Binder design review: a 65-residue minibinder against an SRPBCC family protein from Actinomycetes

Target, SRPBCC family protein: MAIVEKSTILGASADAVWAAVKTPSAFRRVTRGLVMMPVIRNRTDEWQLGETVVGWVFLFGFIPFSRHHLHVASISEDSRTLTSQERGGVVRKWNHDIVVTPVNESQCEYLDRIDISAGLLTPLIVVYAHWFYRMRQRRWRVLAKELKP

Starting binder: SEALRKSLRAAKKMLKEKSAAFKAARKALRNGKDDPATIELVIELMSQVPNLFWIVKIFDPILNN

Here is the predicted structure of the unmutated complex.
Amino acid sequence: MAIVEKSTILGASADAVWAAVKTPSAFRRVTRGLVMMPVIRNRTDEWQLGETVVGWVFLFGFIPFSRHHLHVASISEDSRTLTSQERGGVVRKWNHDIVVTPVNESQCEYLDRIDISAGLLTPLIVVYAHWFYRMRQRRWRVLAKELKP
Amino acid sequence: SEALRKSLRAAKKMLKEKSAAFKAARKALRNGKDDPATIELVIELMSQVPNLFWIVKIFDPILNN
């Protein structure tokens, strides 16, 4: 069991970022070139509380990496928090919290917190998670510049 | 680190074991053994073997350079 936590300042309001966080469209934008999940490729509606998505995740768009399960466990408007419970391949637990906190009218703090269990493989998965969320948060910083108030 | 190299050794051992099991399960399926247990085993191993393969492939050069 291990915790990976990373945060970054985004150049958009907390409300604009939170609206994006609730969409698979933003998920695809911030993971483009890192992973691709065909089952949500054309999805336009918001994440729904209690839904479960199952499908293959491809590294770099073409490498079949794992068959992933993602369950939307909570969506809190009051705390701008989205929680998913995920698993796939050798990863038995990948519980992911996204928290968006206002800094000022034009900036917010975006936090990813991941609780990981992969048995003896957990140290390797933790290194992967640090890399993945570093890259994903860089993509969020780019996306935030495109969001309109 | 020693924890990461130990984890990689575990991943390599798991990959070897699960790859052999996957090959055997696929052969059983091709030979007409399509009972629910064989099908579930193929599906489970299909979920795990590619993931293990790529974990080893990515980390082996990093930890052994």

Every structure and every outcome below was computed; nothing here was measured in an assay.

1. The first mutation was S to T at position 7, in the binder's first helix. In the parent, here the starting design, the S7 side chain hydrogen-bonded to the backbone of target residue L120 and packed against target P123 and L124. Incorporating T at position 7 was predicted to reduce affinity, so the parent stayed in place. T7 still sat against P123 and L124, but the hydrogen bond to L120 was gone, and the neighboring binder residue A10 lost its own packing on L120. T carries one more methyl group than S, and the likeliest cost of that extra bulk was the missing hydrogen bond.

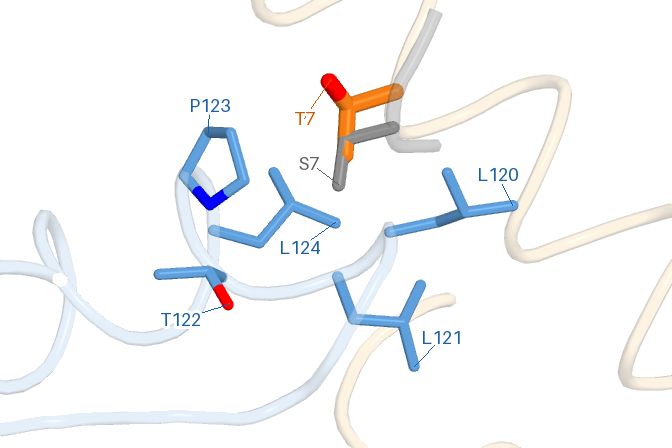
S to T at position 7, with the old side chain in gray, the new one in orange and target residues L120, L121, T122, P123 and L124 in blue. Only one of the repeated predictions is pictured each time, with dashes for its possible hydrogen bonds; the description keeps to bonds found in a majority of the models.

2. Next came A to K at position 10, one helical turn further along the same helix. A10 was a small residue resting against target L120. Shown here is the binder carrying K at position 10, which was predicted to underperform the parent in binding the target; the parent was kept. K10 still packed on L120, so no listed contact disappeared. The probable problem was one of character: a long, positively charged side chain had replaced a small nonpolar one beside a leucine.

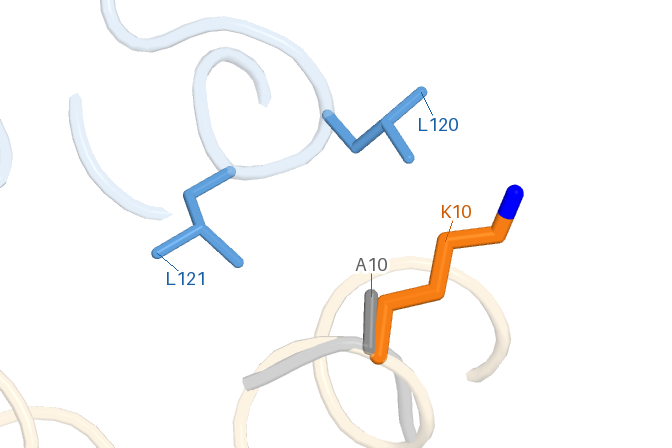
A to K at position 10, shown with target residues L120 and L121.

3. This mutant changed A to Y at position 3, near the start of helix 1. A3 made only marginal contact with target P123. Record for A to Y at position 3, standing against the parent: predicted to outperform it. The mutant became the new parent. Y3 packed properly on P123, where A3 had been too small to do much. A large aromatic side chain against a proline is a favorable nonpolar pairing, and that added contact probably explains the gain.

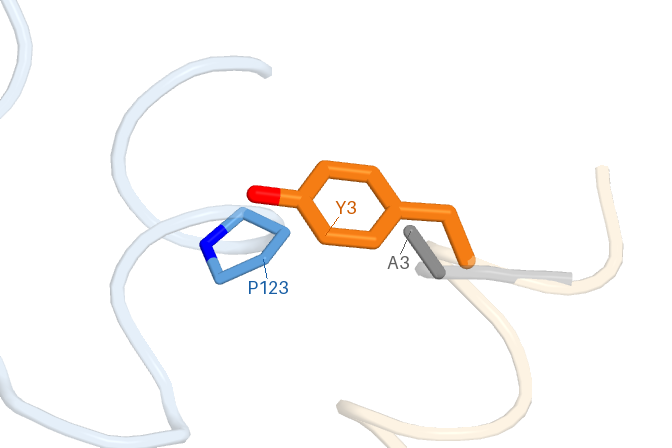
A to Y at position 3, shown with target residue P123.

4. Two mutations were made together in helix 2: M to R at position 46 and N to Q at position 51. M46 had only a glancing contact with target W56. N51 was much busier: its backbone hydrogen-bonded with the backbone of target F65, its side chain hydrogen-bonded to the backbone of F65 and V90, and it packed on S66 and G89. The pair was likely, relative to the parent, beneficial for binding the target by the model's estimate, and it was carried forward. R46 touched W56 no more than M46 had. Q51 kept the backbone pairing with F65, added packing on F65 to that on S66 and G89, and placed its side-chain hydrogen bonds on the backbone of G88 and V90. Binder residue Q48 also came to pack on V90. The longer side chain of Q may have helped it reach G88, but the two mutations were not separated, so neither can claim the improvement.

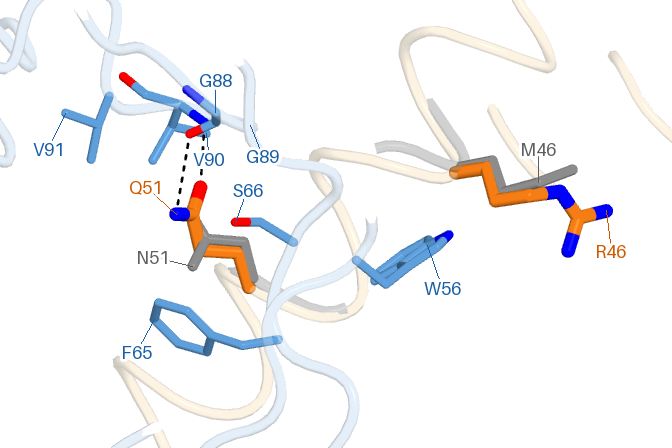
M to R at position 46 and N to Q at position 51, shown with target residues W56, F65, S66, G88, G89, V90 and V91.

5. Helix 2 was changed again, with S to T at position 47 and L to V at position 52. The S47 side chain hydrogen-bonded to the backbone of target R67 and G89, and L52 packed on target V90. Predicted binding after the two mutations was about the same, and the parent was retained. T47 gave up both hydrogen bonds and packed on W56 instead. V52 stayed on V90, as might be expected of another nonpolar side chain. Q51 gained packing on V90 but lost its backbone pairing with F65 and its contact with S66. Gains and losses may have offset one another, though the contacts do not prove it.

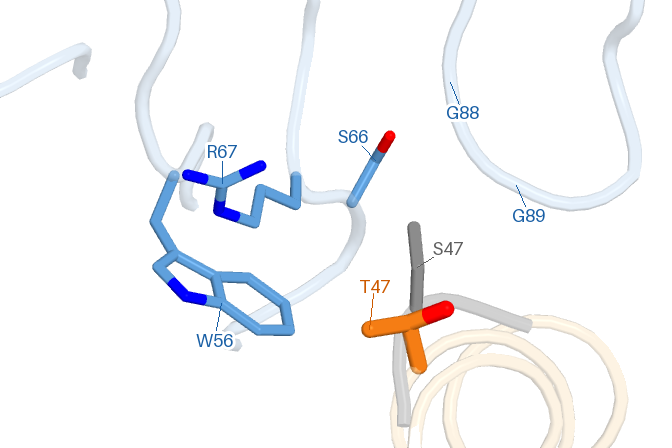
S to T at position 47, one of this mutant's two changes, shown with target residues W56, S66, R67, G88 and G89.

6. Back in helix 1, L to E at position 4 was combined with A to V at position 11. L4 packed on target P123 and V127, while A11 lightly brushed L121 and L124. L to E at position 4 with A to V at position 11, predicted call: much worse. The parent stood. E4 lay against L124 and V127, V11 packed on L121, and binder residue L8 picked up L124, so the count of neighbors was not the trouble. A negative charge placed among nonpolar target residues is a plausible cause, but V11 changed at the same time and its share is unknown.

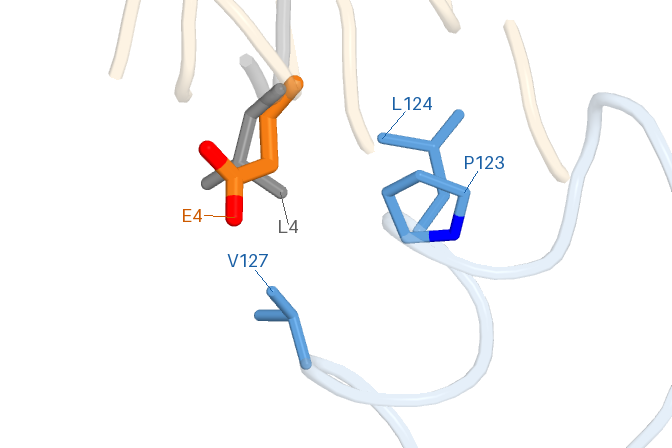
L to E at position 4, one of this mutant's two changes, shown with target residues P123, L124 and V127.

7. Position 4 was then changed alone, from L to I. As before, the parent's L4 packed on target P123 and V127. Incorporating I at position 4 was predicted to reduce affinity, and the parent was kept. I4 held on to V127 but no longer packed on P123. The two side chains are equally nonpolar and the same size, so the difference probably lies in shape, with the lost P123 contact as its visible sign.

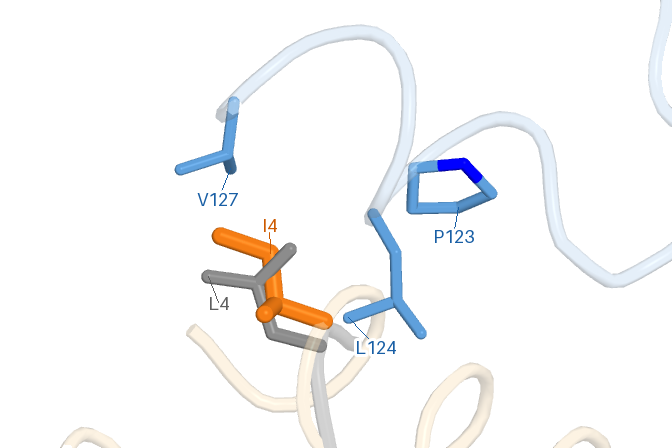
L to I at position 4, shown with target residues P123, L124 and V127.

8. This mutant carried R to H at position 46, a position whose R had only skimmed target W56. Shown here is the binder with H at position 46, which was predicted to match the parent in binding the target, so the parent was not replaced. H46 did pack on W56, a reasonable partner for an aromatic ring. That firmer contact brought no predicted benefit, and the contacts do not show why.

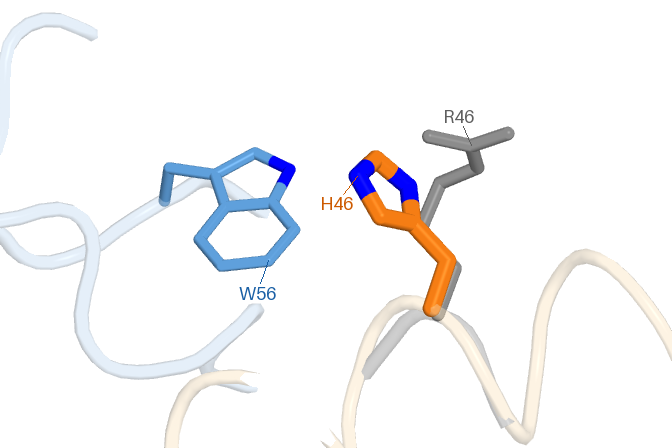
R to H at position 46, shown with target residue W56.

9. Positions 47 and 52 were revisited together, with S to E at 47 and L to N at 52. S47 supplied side-chain hydrogen bonds to the backbone of target R67 and G89, and L52 packed on V90. Record for the two mutations, standing against the parent: predicted to underperform it by a wide margin. The parent remained. The model did not settle on a trustworthy placement for this mutant, so its new contacts cannot be read. One likely contributor is N52, which put a polar side chain where a nonpolar one had faced V90; the larger, charged E47 may also have hurt, and the two effects cannot be told apart.

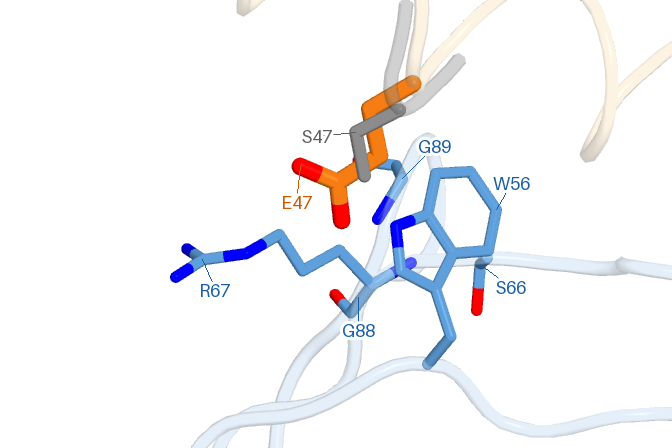
S to E at position 47, one of this mutant's two changes, laid onto the earlier design's pose with target residues W56, S66, R67, G88 and G89.

10. Two neighbors at the start of helix 1 changed together: Y to L at position 3 and L to N at position 4. Y3 packed on target P123, and L4 packed on P123 and V127. The pair was likely, relative to the parent, neutral for binding the target by prediction, and the parent was kept. L3 still packed on P123, which suggests that a sizable nonpolar side chain can serve there without being aromatic. N4 made only faint contact with P123, L124 and V127, while L8 gained packing on L124. Since the swap to I at position 4 had been predicted to hurt, this tolerance of N is surprising, and the contacts do not resolve it.

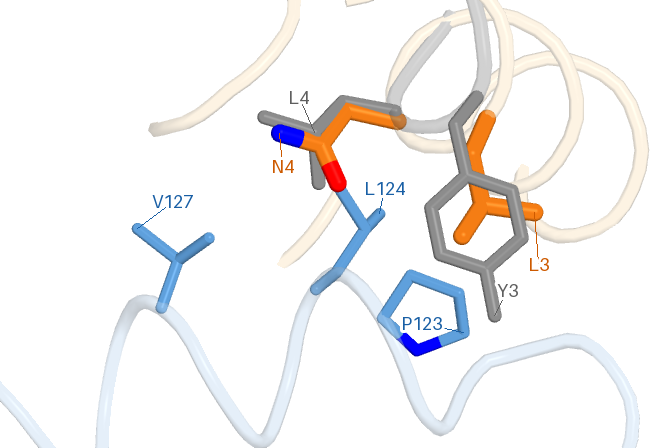
Y to L at position 3 and L to N at position 4, shown with target residues P123, L124 and V127.

11. The mutation here was I to A at position 58, late in helix 2. I58 made slight contact with target L59. Predicted binding after the mutation was about the same, and the parent stayed. A58 had no lasting contact with the target, and binder residue I55 lost its packing on F65. The likely reading is that I58 had contributed little to begin with, so trimming it cost little.

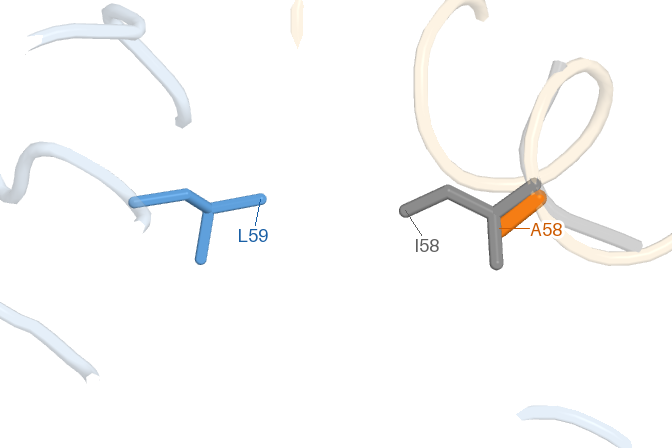
I to A at position 58, shown with target residue L59.

12. P to T at position 50 came next, beside the well-connected Q51. P50 only grazed target W56, P64 and F65. P to T at position 50, predicted call: better. This mutant became the new parent. T50 packed on all three of those residues. Contacts also appeared elsewhere: binder M14 on V90, I43 on R67 and R46 on W56. Because this was a single mutation, the predicted gain belongs to it, most likely through the closer packing at position 50 and the contacts that came with it.

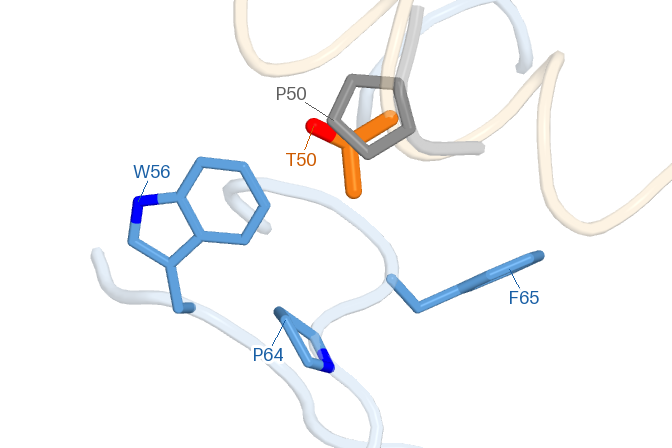
P to T at position 50, shown with target residues W56, P64 and F65.

13. Two arginines were introduced in helix 2, with E to R at position 44 and Q to R at position 51. E44 formed a salt bridge with target R92. Q51 paired backbone to backbone with F65, packed on F65, S66 and G89, and used its side chain to hydrogen-bond to the backbone of G88 and V90. Incorporating both mutations was predicted to reduce affinity sharply, and the parent was kept. R44 had no lasting contact with the target. R51 lost the backbone pairing and the bonds to G88 and V90, keeping a side-chain hydrogen bond to the backbone of F65 and packing on F65 and G89. I55 gained V90, but A11, M14 and I43 lost their contacts with L121, V90 and R67. Swapping a negative charge for a positive one opposite R92 was probably harmful, though the damage at position 51 cannot be separated from it.

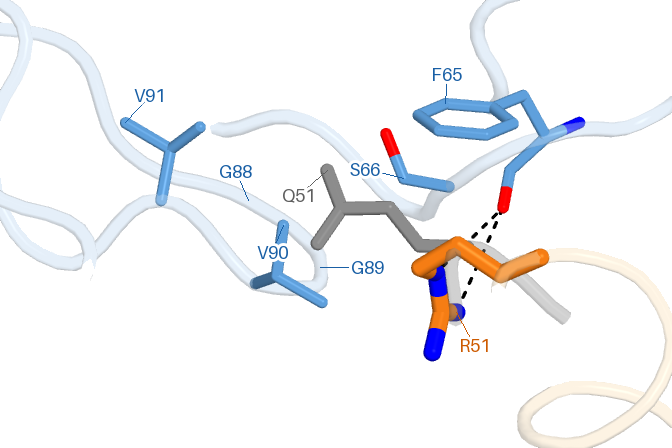
Q to R at position 51, one of this mutant's two changes, shown with target residues F65, S66, G88, G89, V90 and V91.

14. This mutant put back two earlier residues, with T to P at position 50 and Q to N at position 51. T50 packed on target W56, P64 and F65, and Q51 had the same broad set of contacts as in the previous comparison. Shown here is the binder carrying both mutations, which was predicted to underperform the parent in binding the target; the parent was retained. P50 packed only on W56. N51 kept the backbone pairing with F65 and packed on S66 and G89, but its side chain bonded to the backbone of F65 and V90 rather than G88 and V90. A11, M14 and I43 again lost their contacts with L121, V90 and R67. The reduced packing at position 50 is a likely factor, in line with the single mutation there, while the effect of N51 remains unisolated.

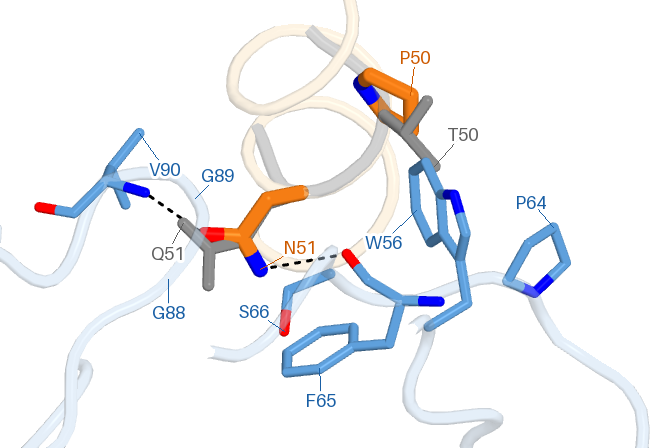
T to P at position 50 and Q to N at position 51, shown with target residues W56, P64, F65, S66, G88, G89 and V90.

15. E to D at position 40 tested a residue near the start of helix 2 that had no lasting contact with the target. Record for E to D at position 40, standing against the parent: predicted to match it. The parent did not change. D40 made no lasting contact either. The swap kept the negative charge and shortened the side chain slightly, at a position that seems to lie outside the working interface.

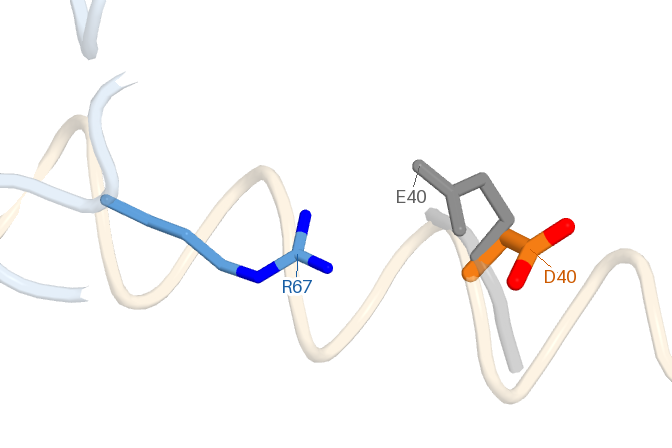
E to D at position 40, shown with target residue R67.

16. Two large nonpolar residues were changed to F together, L at position 52 and W at position 54. L52 packed on target V90, and W54 packed on I63 and F65. The pair was likely, relative to the parent, strongly detrimental to binding the target by prediction, and the parent was kept. F52 reached both V90 and L121, but F54 held only I63. A11, M14 and I43 lost their contacts with L121, V90 and R67. F is smaller than W, which may explain the lost F65 contact, while the bulkier F52 may have disturbed its surroundings. The two effects were not separated.

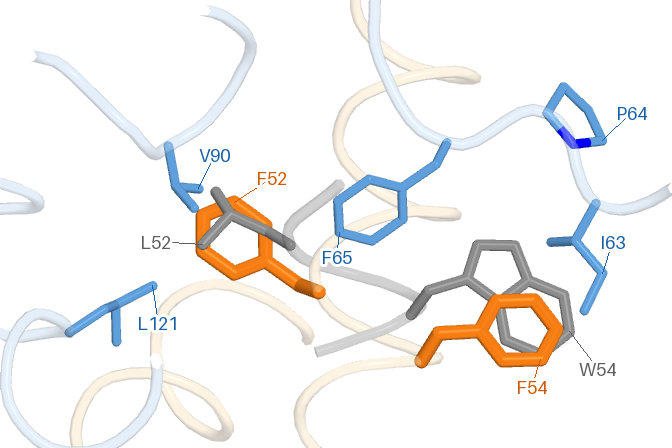
L to F at position 52 and W to F at position 54, shown with target residues I63, P64, F65, V90 and L121.

17. The last mutant paired S to Y at position 7 with Q to T at position 51. S7 hydrogen-bonded through its side chain to the backbone of L120 and packed on P123 and L124; Q51 had its full set of contacts with F65, S66, G88, G89 and V90. Predicted binding after the two mutations was much weaker, and the parent stood. Y7 still packed on P123 and L124 but lost the bond to L120, as T had at this position. T51 kept the backbone pairing with F65, and its side chain bonded to the F65 backbone, but the bonds to G88 and V90 were gone, as was packing on S66 and G89. A11 and M14 also lost L121 and V90. T is shorter than Q, which probably limited its reach, though the share of each mutation is unknown.

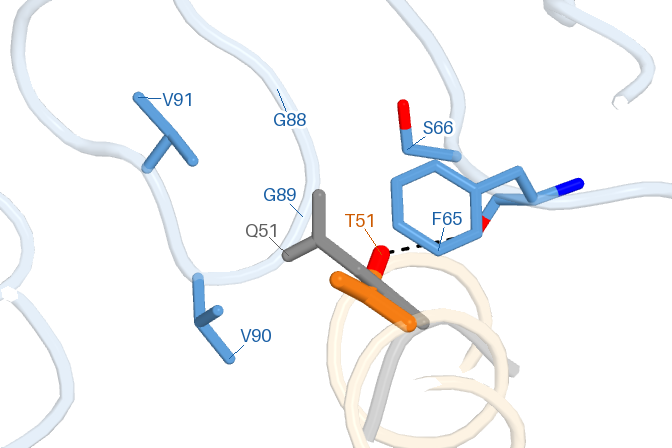
Q to T at position 51, one of this mutant's two changes, shown with target residues F65, S66, G88, G89, V90 and V91.

The best design overall was the mutant with T at position 50, which also carried Y3, R46 and Q51. It was predicted to be far better than the starting binder.

Final binder: SEYLRKSLRAAKKMLKEKSAAFKAARKALRNGKDDPATIELVIELRSQVTQLFWIVKIFDPILNN

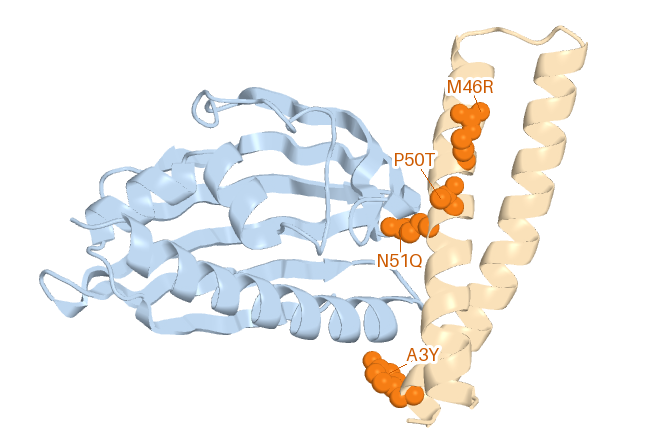
The whole final complex, with the target in pale blue, the binder in pale orange and the side chains that differ from the start as orange spheres.

Taken together, the predictions favor a binder that meets this target with two helices. Helix 1 lies against the target's nonpolar stretch from L120 to V127. Position 3 wants a sizable nonpolar or aromatic side chain against P123; Y improved on A, and L seemed serviceable. Position 4 is best left as L, since I alone was worse and E was much worse in a pair, although N passed without penalty when Y3 also changed. Position 7 favors a small S that can hydrogen-bond to L120, and position 10 favors a small, uncharged A.

Helix 2 covers W56, I63 to R67 and the G88 to V90 loop. Position 50 favors T over P, the clearest single lesson on this side. Position 51 appears to want Q, long and polar enough to bond to the backbone of G88 and V90, but every test there came with another mutation. Position 52 should stay nonpolar and moderate in size: L and V served, while N and F appeared in much weaker pairs. W54 and E44 are worth keeping for I63 and F65 and for the salt bridge with R92, again on paired evidence. Position 47 is less settled, since T was tolerated and E was not, each alongside a change at position 52. Positions 40, 46 and 58 look more forgiving, at least for the swaps tried.

What to avoid, on these predictions, is charge beside the nonpolar helix, positive charge opposite R92, and bulk at position 7.